The starting design was a 125-residue nanobody (VHH) modelled against an ABM domain-containing protein from Actinomycetota.

Target sequence: MSVVVVAVLTPKPDRRGEVRAALVEAVEATHHEPGCELYSLNENDGAFVFVERWASREALDAHLAGPVLKKLGAVFADAVVDSNVQILSPVAAGDPAKSSV

Starting design: EVQLLESGGGEVQPGGSLRLSCAASGFTFSDYDMSWYRQAPGKQREWVSTITKGGTIYYAESVKGRFTISRDNAKNTLYLQMSSLRAEDTAVYYCAKWDNDIDGGRITQFQIDYWGQGTLVTVKP

Here is the predicted structure of the unmutated complex.
């Protein structure tokens, strides 16, 4: 069953460029991971937002355990002041072409 | 309360070996991914190696083939066997606990929530 993730990361303002570069590198690596169907990095003035889709919970768990996120661990600890991660199940409603991520 | 206590650091000649230990308490050790990080003087903290709760192992390229991470869940202890040490390996080495908890589709960012105090490894030039 498909799994949707929304992750909001708030960088330290003076470390935003460093965080952005690390997240871009992570996007490129994550697109090669088995079961990654969408891994989309988005931003506004204060935050980075990932919108993700994984083929299964097992694929997401492998990503969470994998080297891409482990490598980011120090950057997150040192340069990200807040994070909020939502792991979600799609709700089947309306036109599938408009209701799916 | 969560505690991570590193030991085994010291001074060593190039090409030498050391084994670091991290004694963990205050949580169910076997449920969490554990990592080693290091910080050389004047540099940012960098990732060295991770062993997941399931036993999968990853290494940074700079240490692959020279360092071996392991864990003993019965003793609540994380290890790092370091060999073929170089001057570039001089750093304070930190044990780190990941927050792998998941709560009904609501989780805190999967990230490190506790660090040890560190143990110094010095490789003489």
């Amino acid at each position: 069953m498909s799994v949707v993730v929304v992750a909001v990361l708030t960088p330290k303002p003076d470390r935003r460029g460093e965080v952005r570069a690390a997240l871009v590198e992570a996007v490129e690596a994550t697109h090669h991971e088995p079961g990654c169907e969408l891994y989309s990095l988005n931003e506004n003035d204060g935050a980075f937002v990932f919108v993700e889709r994984w083929a299964s919970r097992e694929a997401l768990d492998a990503h969470l355990a994998g080297p891409v996120l482990k490598k980011l661990g120090a950057v997150f600890a040192d340069a990200v002041v807040d994070s909020n991660v939502q792991i979600l199940s799609p709700v089947a409603a309306g036109d599938p072409a408009k209701s799916s991520v | 309360e969560v505690q991570l206590l590193e030991s085994g650091g010291g001074e060593v000649q190039p090409g030498g070996s050391l084994r670091l230990s991290c004694a963990a308490s205050g949580f169910t050790f076997s449920d969490y991914d554990m990592s080693w990080y290091r910080q050389a003087p004047g540099k940012q903290r960098e990732w060295v190696s991770t062993i997941t709760k399931g036993g999968t192992i990853y290494y940074a390229e700079s240490v692959k083939g020279r360092f071996t991470i392991s864990r003993d869940n019965a003793k609540n202890t994380l290890y790092l066997q370091m060999s073929s040490l170089r001057a570039e390996d001089t750093a304070v080495y930190y044990c780190a606990k990941w927050d792998n908890d998941i709560d009904g589709g609501r989780i805190t960012q999967f990230q490190i929530d506790y660090w040890g105090q560190g143990t110094l490894v010095t490789v003489k030039p």

Every structure and effect reported here came from a computational prediction of the interface, not from measurement. Residues are numbered sequentially along each chain, without an antibody numbering scheme.

The nanobody lay against a target helix, using its framework as well as its CDR loops. Target Lys70 formed a salt bridge with binder Asp33 and was surrounded by Trp47, Thr50 and Trp98, while Tyr37 hydrogen-bonded to its backbone. Binder Tyr58 covered target Gly66 and Pro67 at the start of that helix. CDR3 also reached a target strand, where binder Gly105 and Ile107 made backbone hydrogen bonds with Ile87 and Val85, respectively. Each mutant was compared with the working design, the best sequence up to that point.

## Mutant 1: D33S + I107L

This pair of substitutions changed Asp33, the charge partner of target Lys70, and Ile107, which lay against target Val85 and Ile87. It was predicted to be strongly deleterious, and the nanobody could no longer be placed reliably. Loss of the salt bridge was a plausible cause, although the reshaped side chain at 107 may have contributed.

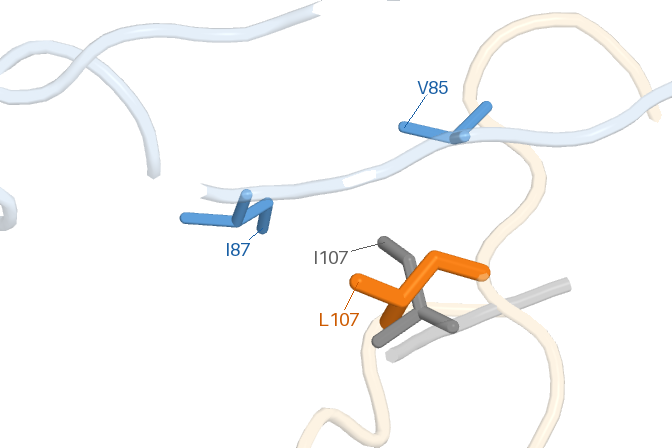
I107L is shown with target Val85 and Ile87, with the old side chain gray, the new one orange and target residues blue. The close-ups each come from a single predicted structure, whose polar contacts are dashed; only those that persist from model to model count as bonds in the text.

## Mutant 2: I102T

Ile102 in CDR3, which only grazed target Arg57, became a smaller, polar threonine. The predicted effect was neutral, so Ile102 stayed. Thr102 grazed the same arginine, and binder Gln111 gained a hydrogen bond to target Ser83. Such a peripheral side chain probably had little to lose.

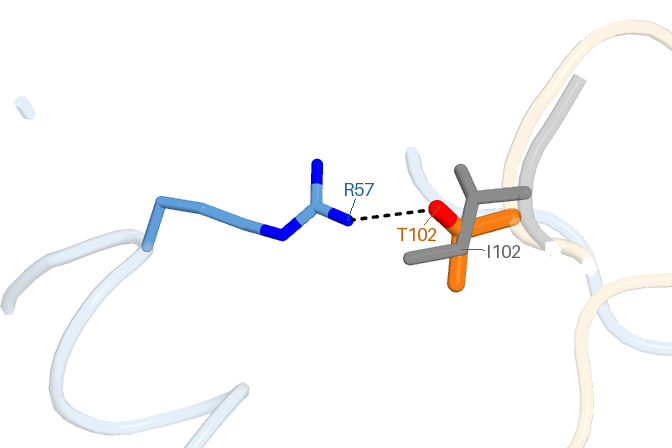
I102T is shown beside target Arg57.

## Mutant 3: I102W + Q109H

Tryptophan replaced Ile102 near target Arg57, and histidine replaced Gln109, which rested on target Val85. Together they were predicted to be neutral and were not kept. Trp102 reached target Leu64, whereas His109 only brushed Ser83. A gain may have offset a loss, or neither contact may have mattered much.

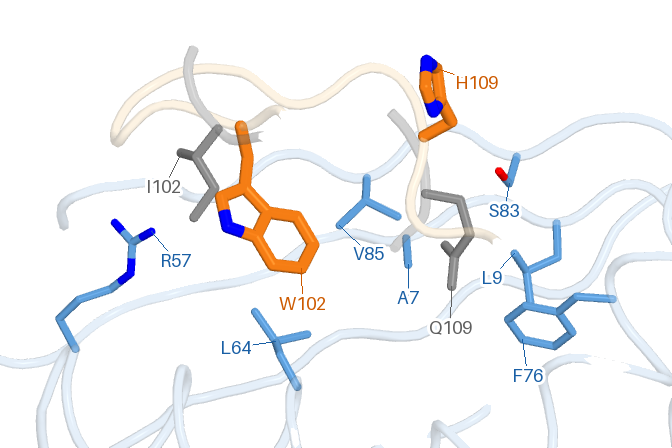
Q109H and I102W are shown with target residues including Arg57, Leu64, Ser83 and Val85.

## Mutant 4: Y58R + I107V

Tyr58 in CDR2, lying over target Gly66 and Pro67, became arginine, while Ile107 on the target strand was shortened to valine. The prediction was strongly deleterious, with no dependable binding geometry. Either substitution could have removed useful nonpolar packing, and this mutant did not separate them.

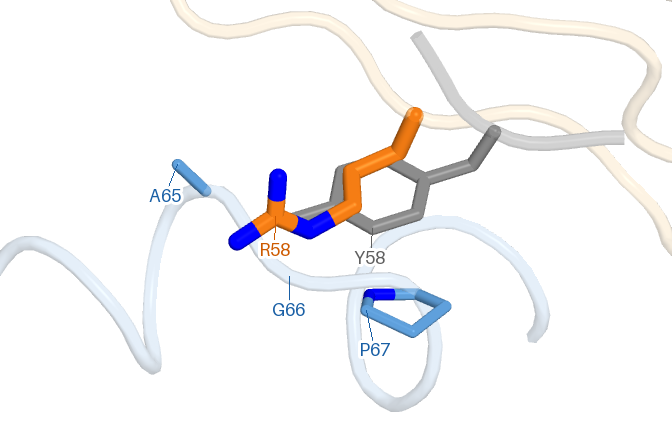
Y58R is shown with target Ala65, Gly66 and Pro67.

## Mutant 5: R106T

Arg106 in CDR3, in marginal contact with target Val85, was exchanged for threonine. This was predicted to be neutral, leaving the working design unchanged. Thr106 lightly touched target Val85 and Gln86, and the arginine's length and charge appeared dispensable.

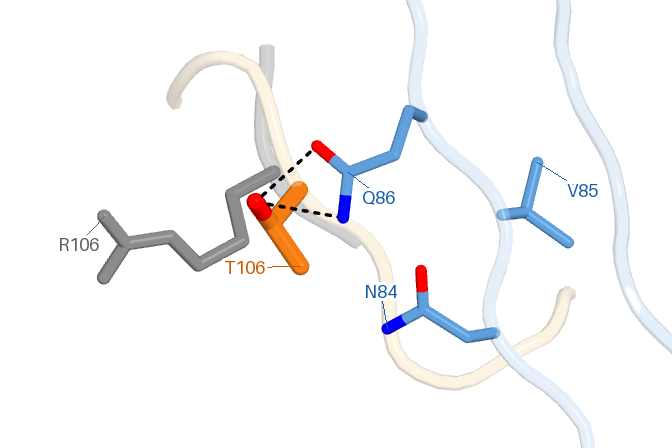
R106T is shown along target Asn84, Val85 and Gln86.

## Mutant 6: Y58D

Aspartate took the place of the Tyr58 ring over target Gly66 and Pro67. On its own, this substitution was predicted to be strongly deleterious, and no convincing complex formed. Glycine and proline offer a surface well suited to an aromatic face, which a short, charged side chain probably could not cover.

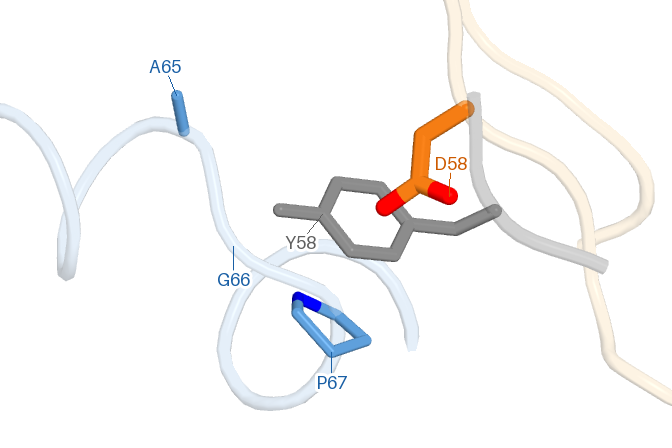
Y58D is shown with target Ala65, Gly66 and Pro67.

## Mutant 7: W98F + F110K

Two CDR3 aromatics changed: Trp98, which contacted target Lys70 and Gly73, and Phe110, which contacted target Leu69. The combination was predicted to be strongly deleterious and left the binder's position uncertain. A smaller ring at 98 may have supported the helix less well, and lysine at 110 would have brought a charge to a nonpolar surface.

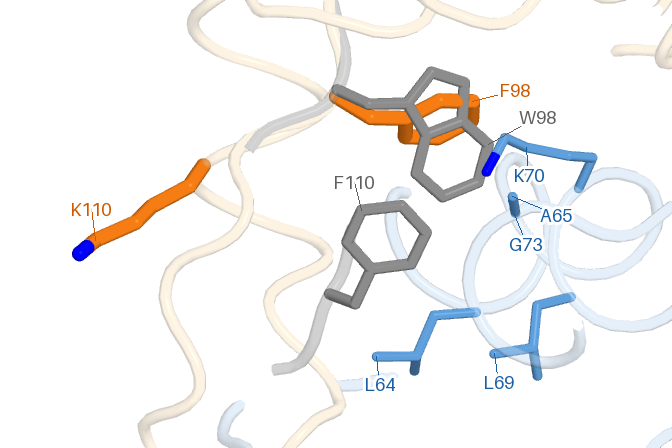
F110K and W98F are overlaid on the working design's pose, near target Leu69, Lys70 and Gly73.

## Mutant 8: N100L

Asn100 in CDR3 had no consistent contact with the target. Its replacement by leucine was predicted to be beneficial, and N100L entered the working design. Leu100 lightly touched target Leu64, and binder Arg106 now packed against target Gln86. A nonpolar residue probably suited the neighboring leucine, though so light a contact may not explain the whole gain.

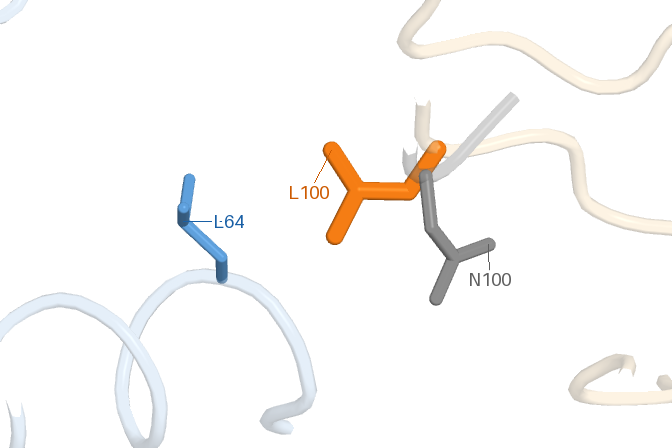
N100L is shown beside target Leu64.

## Mutant 9: W98S + G105Y

Serine replaced Trp98 against target Lys70 and Gly73, and tyrosine replaced Gly105, whose backbone bonded to target Ile87. A strongly deleterious effect was predicted, without a trustworthy pose. Removing the large ring from the helix was a likely cause, but tyrosine could also have strained the loop.

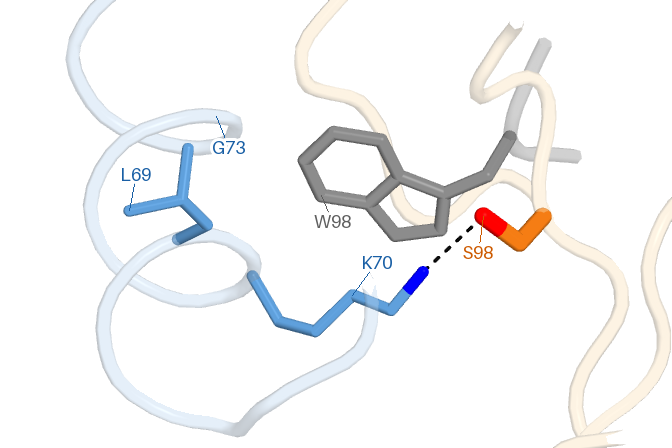
W98S is shown with target Leu69, Lys70 and Gly73.

## Mutant 10: R106Q + I107Y

Before these substitutions, Arg106 lay against target Gln86, and Ile107 against target Leu64, Val85 and Ile87. The pair was predicted to be neutral and was set aside. Gln106 made only glancing contacts, while Tyr107 still packed against Leu64 and Ile87. The backbone hydrogen bonds from binder positions 105 and 107 disappeared, suggesting that exact strand pairing was not essential while side-chain packing remained.

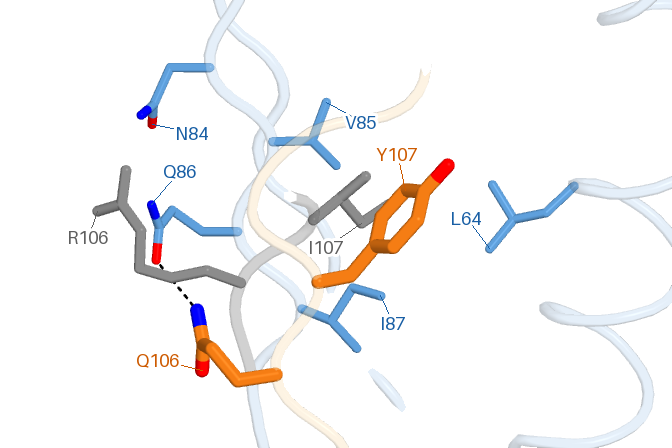
I107Y and R106Q are shown with target Leu64 and Asn84 through Ile87.

## Mutant 11: I112P

Ile112, late in CDR3, sat against target Gly73 and was changed to proline. The substitution was predicted to be strongly beneficial and was carried forward. Pro112 kept that contact, while binder Arg45, Phe110 and Gln111 gained packing against target Asp78, Phe76 and Ala77, respectively. Proline restricts the backbone, so it may have held the loop in a shape that fitted the helix more closely.

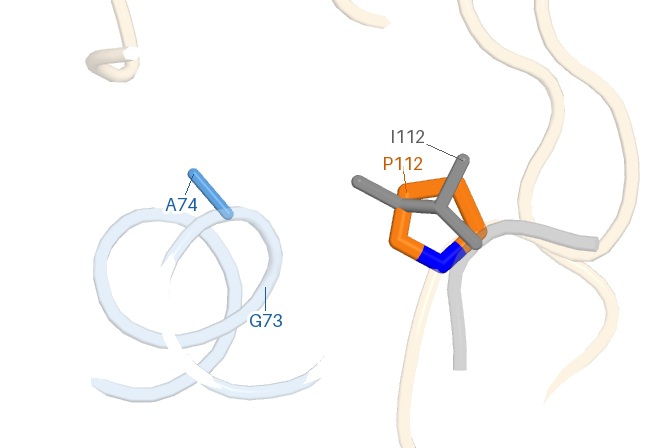
I112P is shown with target Gly73 and Ala74.

## Mutant 12: Y58R + L100Y

Arginine replaced Tyr58 over target Gly66 and Pro67, and tyrosine replaced Leu100, which by now packed against target Leu64. This mutant was predicted to be strongly deleterious, and its placement was unreliable. It shared Y58R with mutant 4, which cast suspicion on that substitution without clearing L100Y.

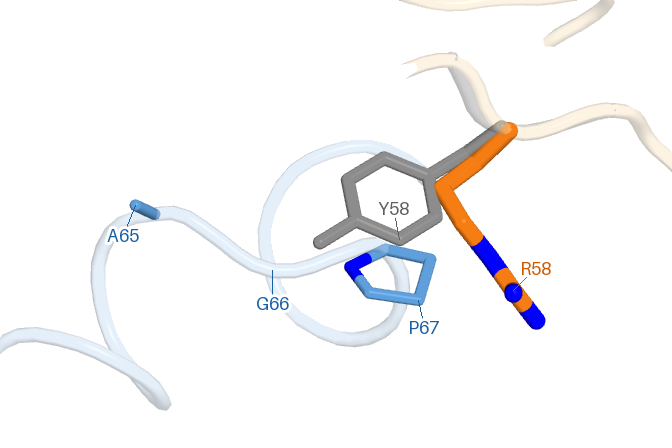
Y58R is overlaid on the working design's pose, beside target Ala65, Gly66 and Pro67.

## Mutant 13: F110Y + P112G

Phe110, nestled among target Leu64, Leu69 and Phe76, became tyrosine, and Pro112 on target Gly73 became glycine. The predicted effect was strongly deleterious. Tyr110 retained only Phe76, Gly112 made no persistent contact, and binder Trp47 lost its packing against target Pro67. A hydroxyl in a nonpolar patch, a more flexible loop, or both could have been responsible.

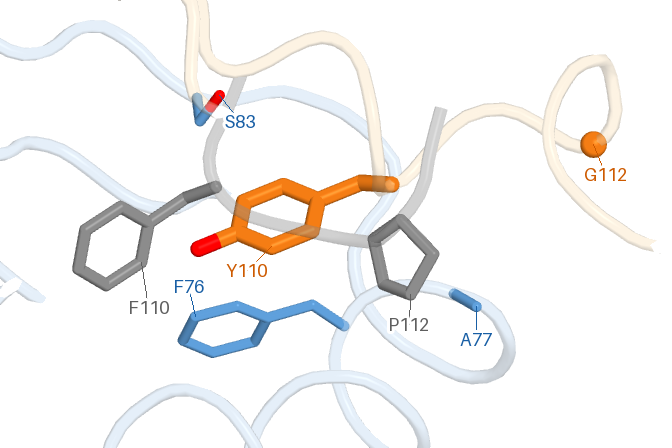
F110Y and P112G are shown with target Phe76, Ala77 and Ser83, with the previous binder overlaid on the mutant's pose.

## Mutant 14: D33A

Asp33 in CDR1, which formed the salt bridge with target Lys70, was trimmed to alanine. This was predicted to be strongly deleterious, and no well-defined complex remained. The result isolated position 33, as mutant 1 had not, and suggested that the lysine needed a compensating charge among the surrounding aromatic rings.

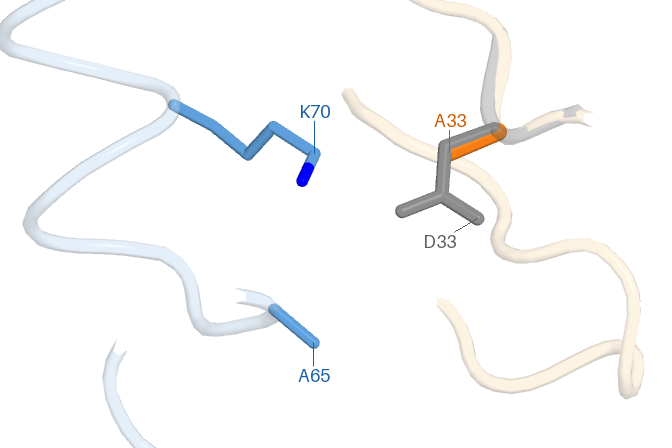
D33A is overlaid on the working design's pose, beside target Ala65 and Lys70.

## Mutant 15: G105D + F110L

Aspartate replaced Gly105, the backbone partner of target Ile87, and leucine replaced Phe110 among target Leu64, Leu69 and Phe76. The pair was predicted to be beneficial, and both joined the working design. Asp105 preserved the backbone bond, and Leu110 contacted target Leu69, Phe76 and Val85, although binder Ile102 lost its packing against Ile87. Leucine may have fitted better between helix and strand, but neither substitution was tested alone.

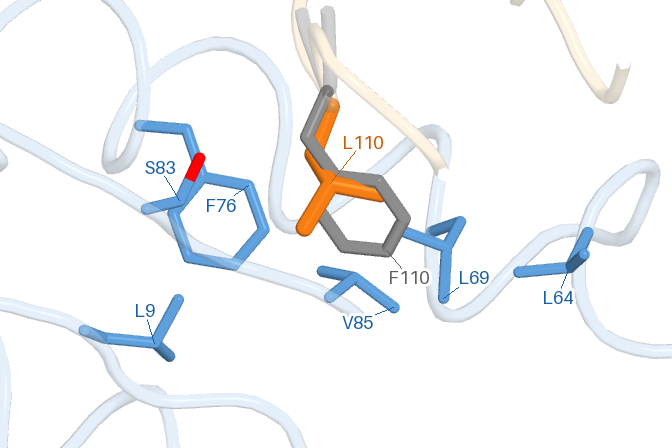
F110L is shown with target residues including Leu64, Leu69, Phe76 and Val85.

## Mutant 16: Y58R

Here the exchange of Tyr58, still over target Gly66 and Pro67, for arginine was the only substitution. It was predicted to be strongly deleterious, with no credible docking arrangement. Y58R could therefore have accounted for mutants 4 and 12. Since aspartate had fared similarly, loss of the ring was a likelier explanation than the sign of the charge.

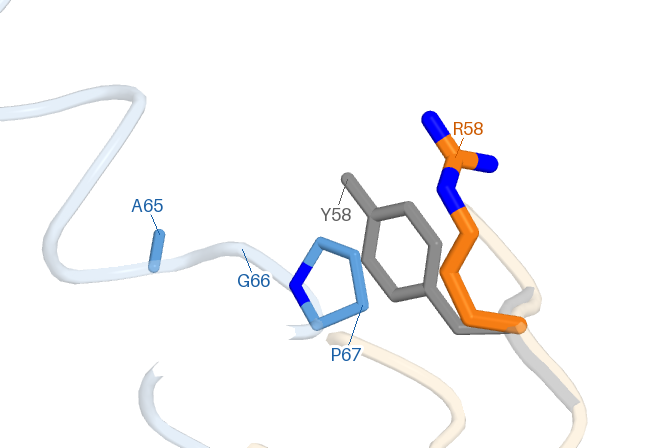
Y58R is superimposed on the working design's pose, with target Ala65, Gly66 and Pro67.

## Mutant 17: D105W + Q111F

Asp105, bonded through its backbone to target Ile87, became tryptophan, while Gln111, against target Phe76 and Ala77, became phenylalanine. The mutant was predicted to be deleterious and was not retained. Trp105 kept the backbone bond, Phe111 added target Gly73, and binder Trp98 and Leu100 both reached target Leu69. These added contacts did not explain the decline.

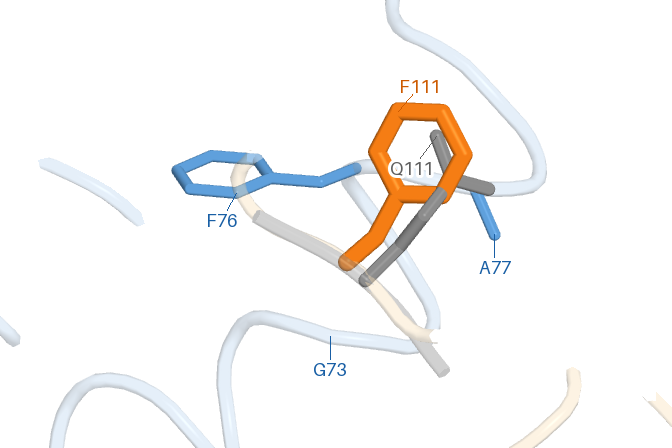
Q111F is shown with target Gly73, Phe76 and Ala77.

## Mutant 18: Q111F

Phenylalanine replaced Gln111 against target Phe76 and Ala77, this time with Asp105 left in place. The substitution was predicted to be strongly deleterious. Phe111 again added target Gly73 and Trp98 reached Leu69, but binder Arg45 lost a salt bridge that the working design made with target Asp78. The ring may have disturbed how the framework sat on the helix. Trp105 apparently softened the penalty in mutant 17, for reasons that remained unclear.

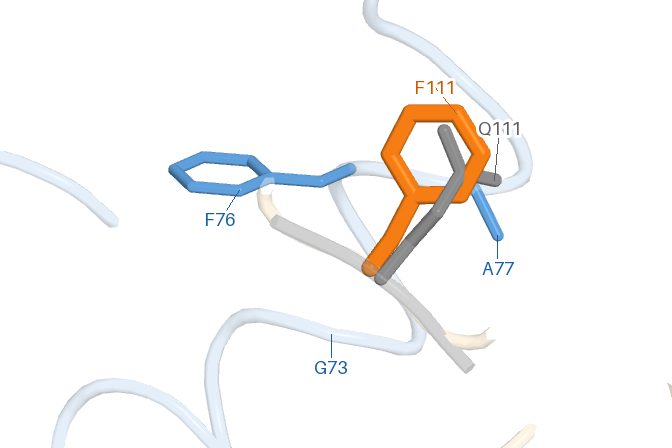
Q111F is shown beside target Gly73, Phe76 and Ala77.

## The final design and what the target favors

The best design overall was mutant 15, which carried N100L + G105D + F110L + I112P. Together these substitutions were predicted to be strongly beneficial relative to the start, and the interface was modelled with confidence.

Final design: EVQLLESGGGEVQPGGSLRLSCAASGFTFSDYDMSWYRQAPGKQREWVSTITKGGTIYYAESVKGRFTISRDNAKNTLYLQMSSLRAEDTAVYYCAKWDLDIDGDRITQLQPDYWGQGTLVTVKP

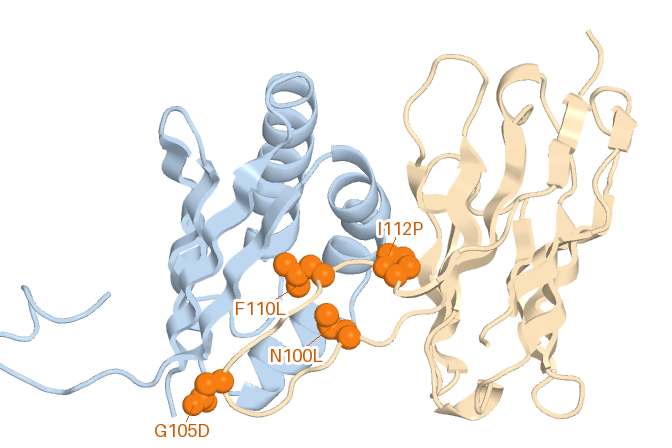
The final complex is shown with the target pale blue, the binder pale orange and the side chains that differ from the start as orange spheres.

The predictions favored a binder that enclosed target Lys70 and covered the start of its helix. The clearest preferences were for acidic Asp33 beside the lysine and aromatic Tyr58 over target Gly66 and Pro67. The large ring of Trp98 probably mattered too, although it was never changed alone. Framework residues Tyr37, Arg45 and Trp47 also contacted this helix but were not varied.

In CDR3, the predictions favored nonpolar side chains facing target Leu64, Leu69, Phe76, Val85 and Ile87, supplied by binder Leu100, Ile107 and Leu110. They also favored a rigid proline at 112 and glutamine at 111. Positions 102, 106 and 109 tolerated the substitutions tried, and position 105 kept its backbone bond with glycine, aspartate or tryptophan.

The changes to avoid, by these predictions, were removing the charge at 33, trading the ring at 58 for a charged side chain, and placing phenylalanine at 111. Paired substitutions also argued, less directly, against a smaller residue at 98, a polar group at 110 and glycine at 112.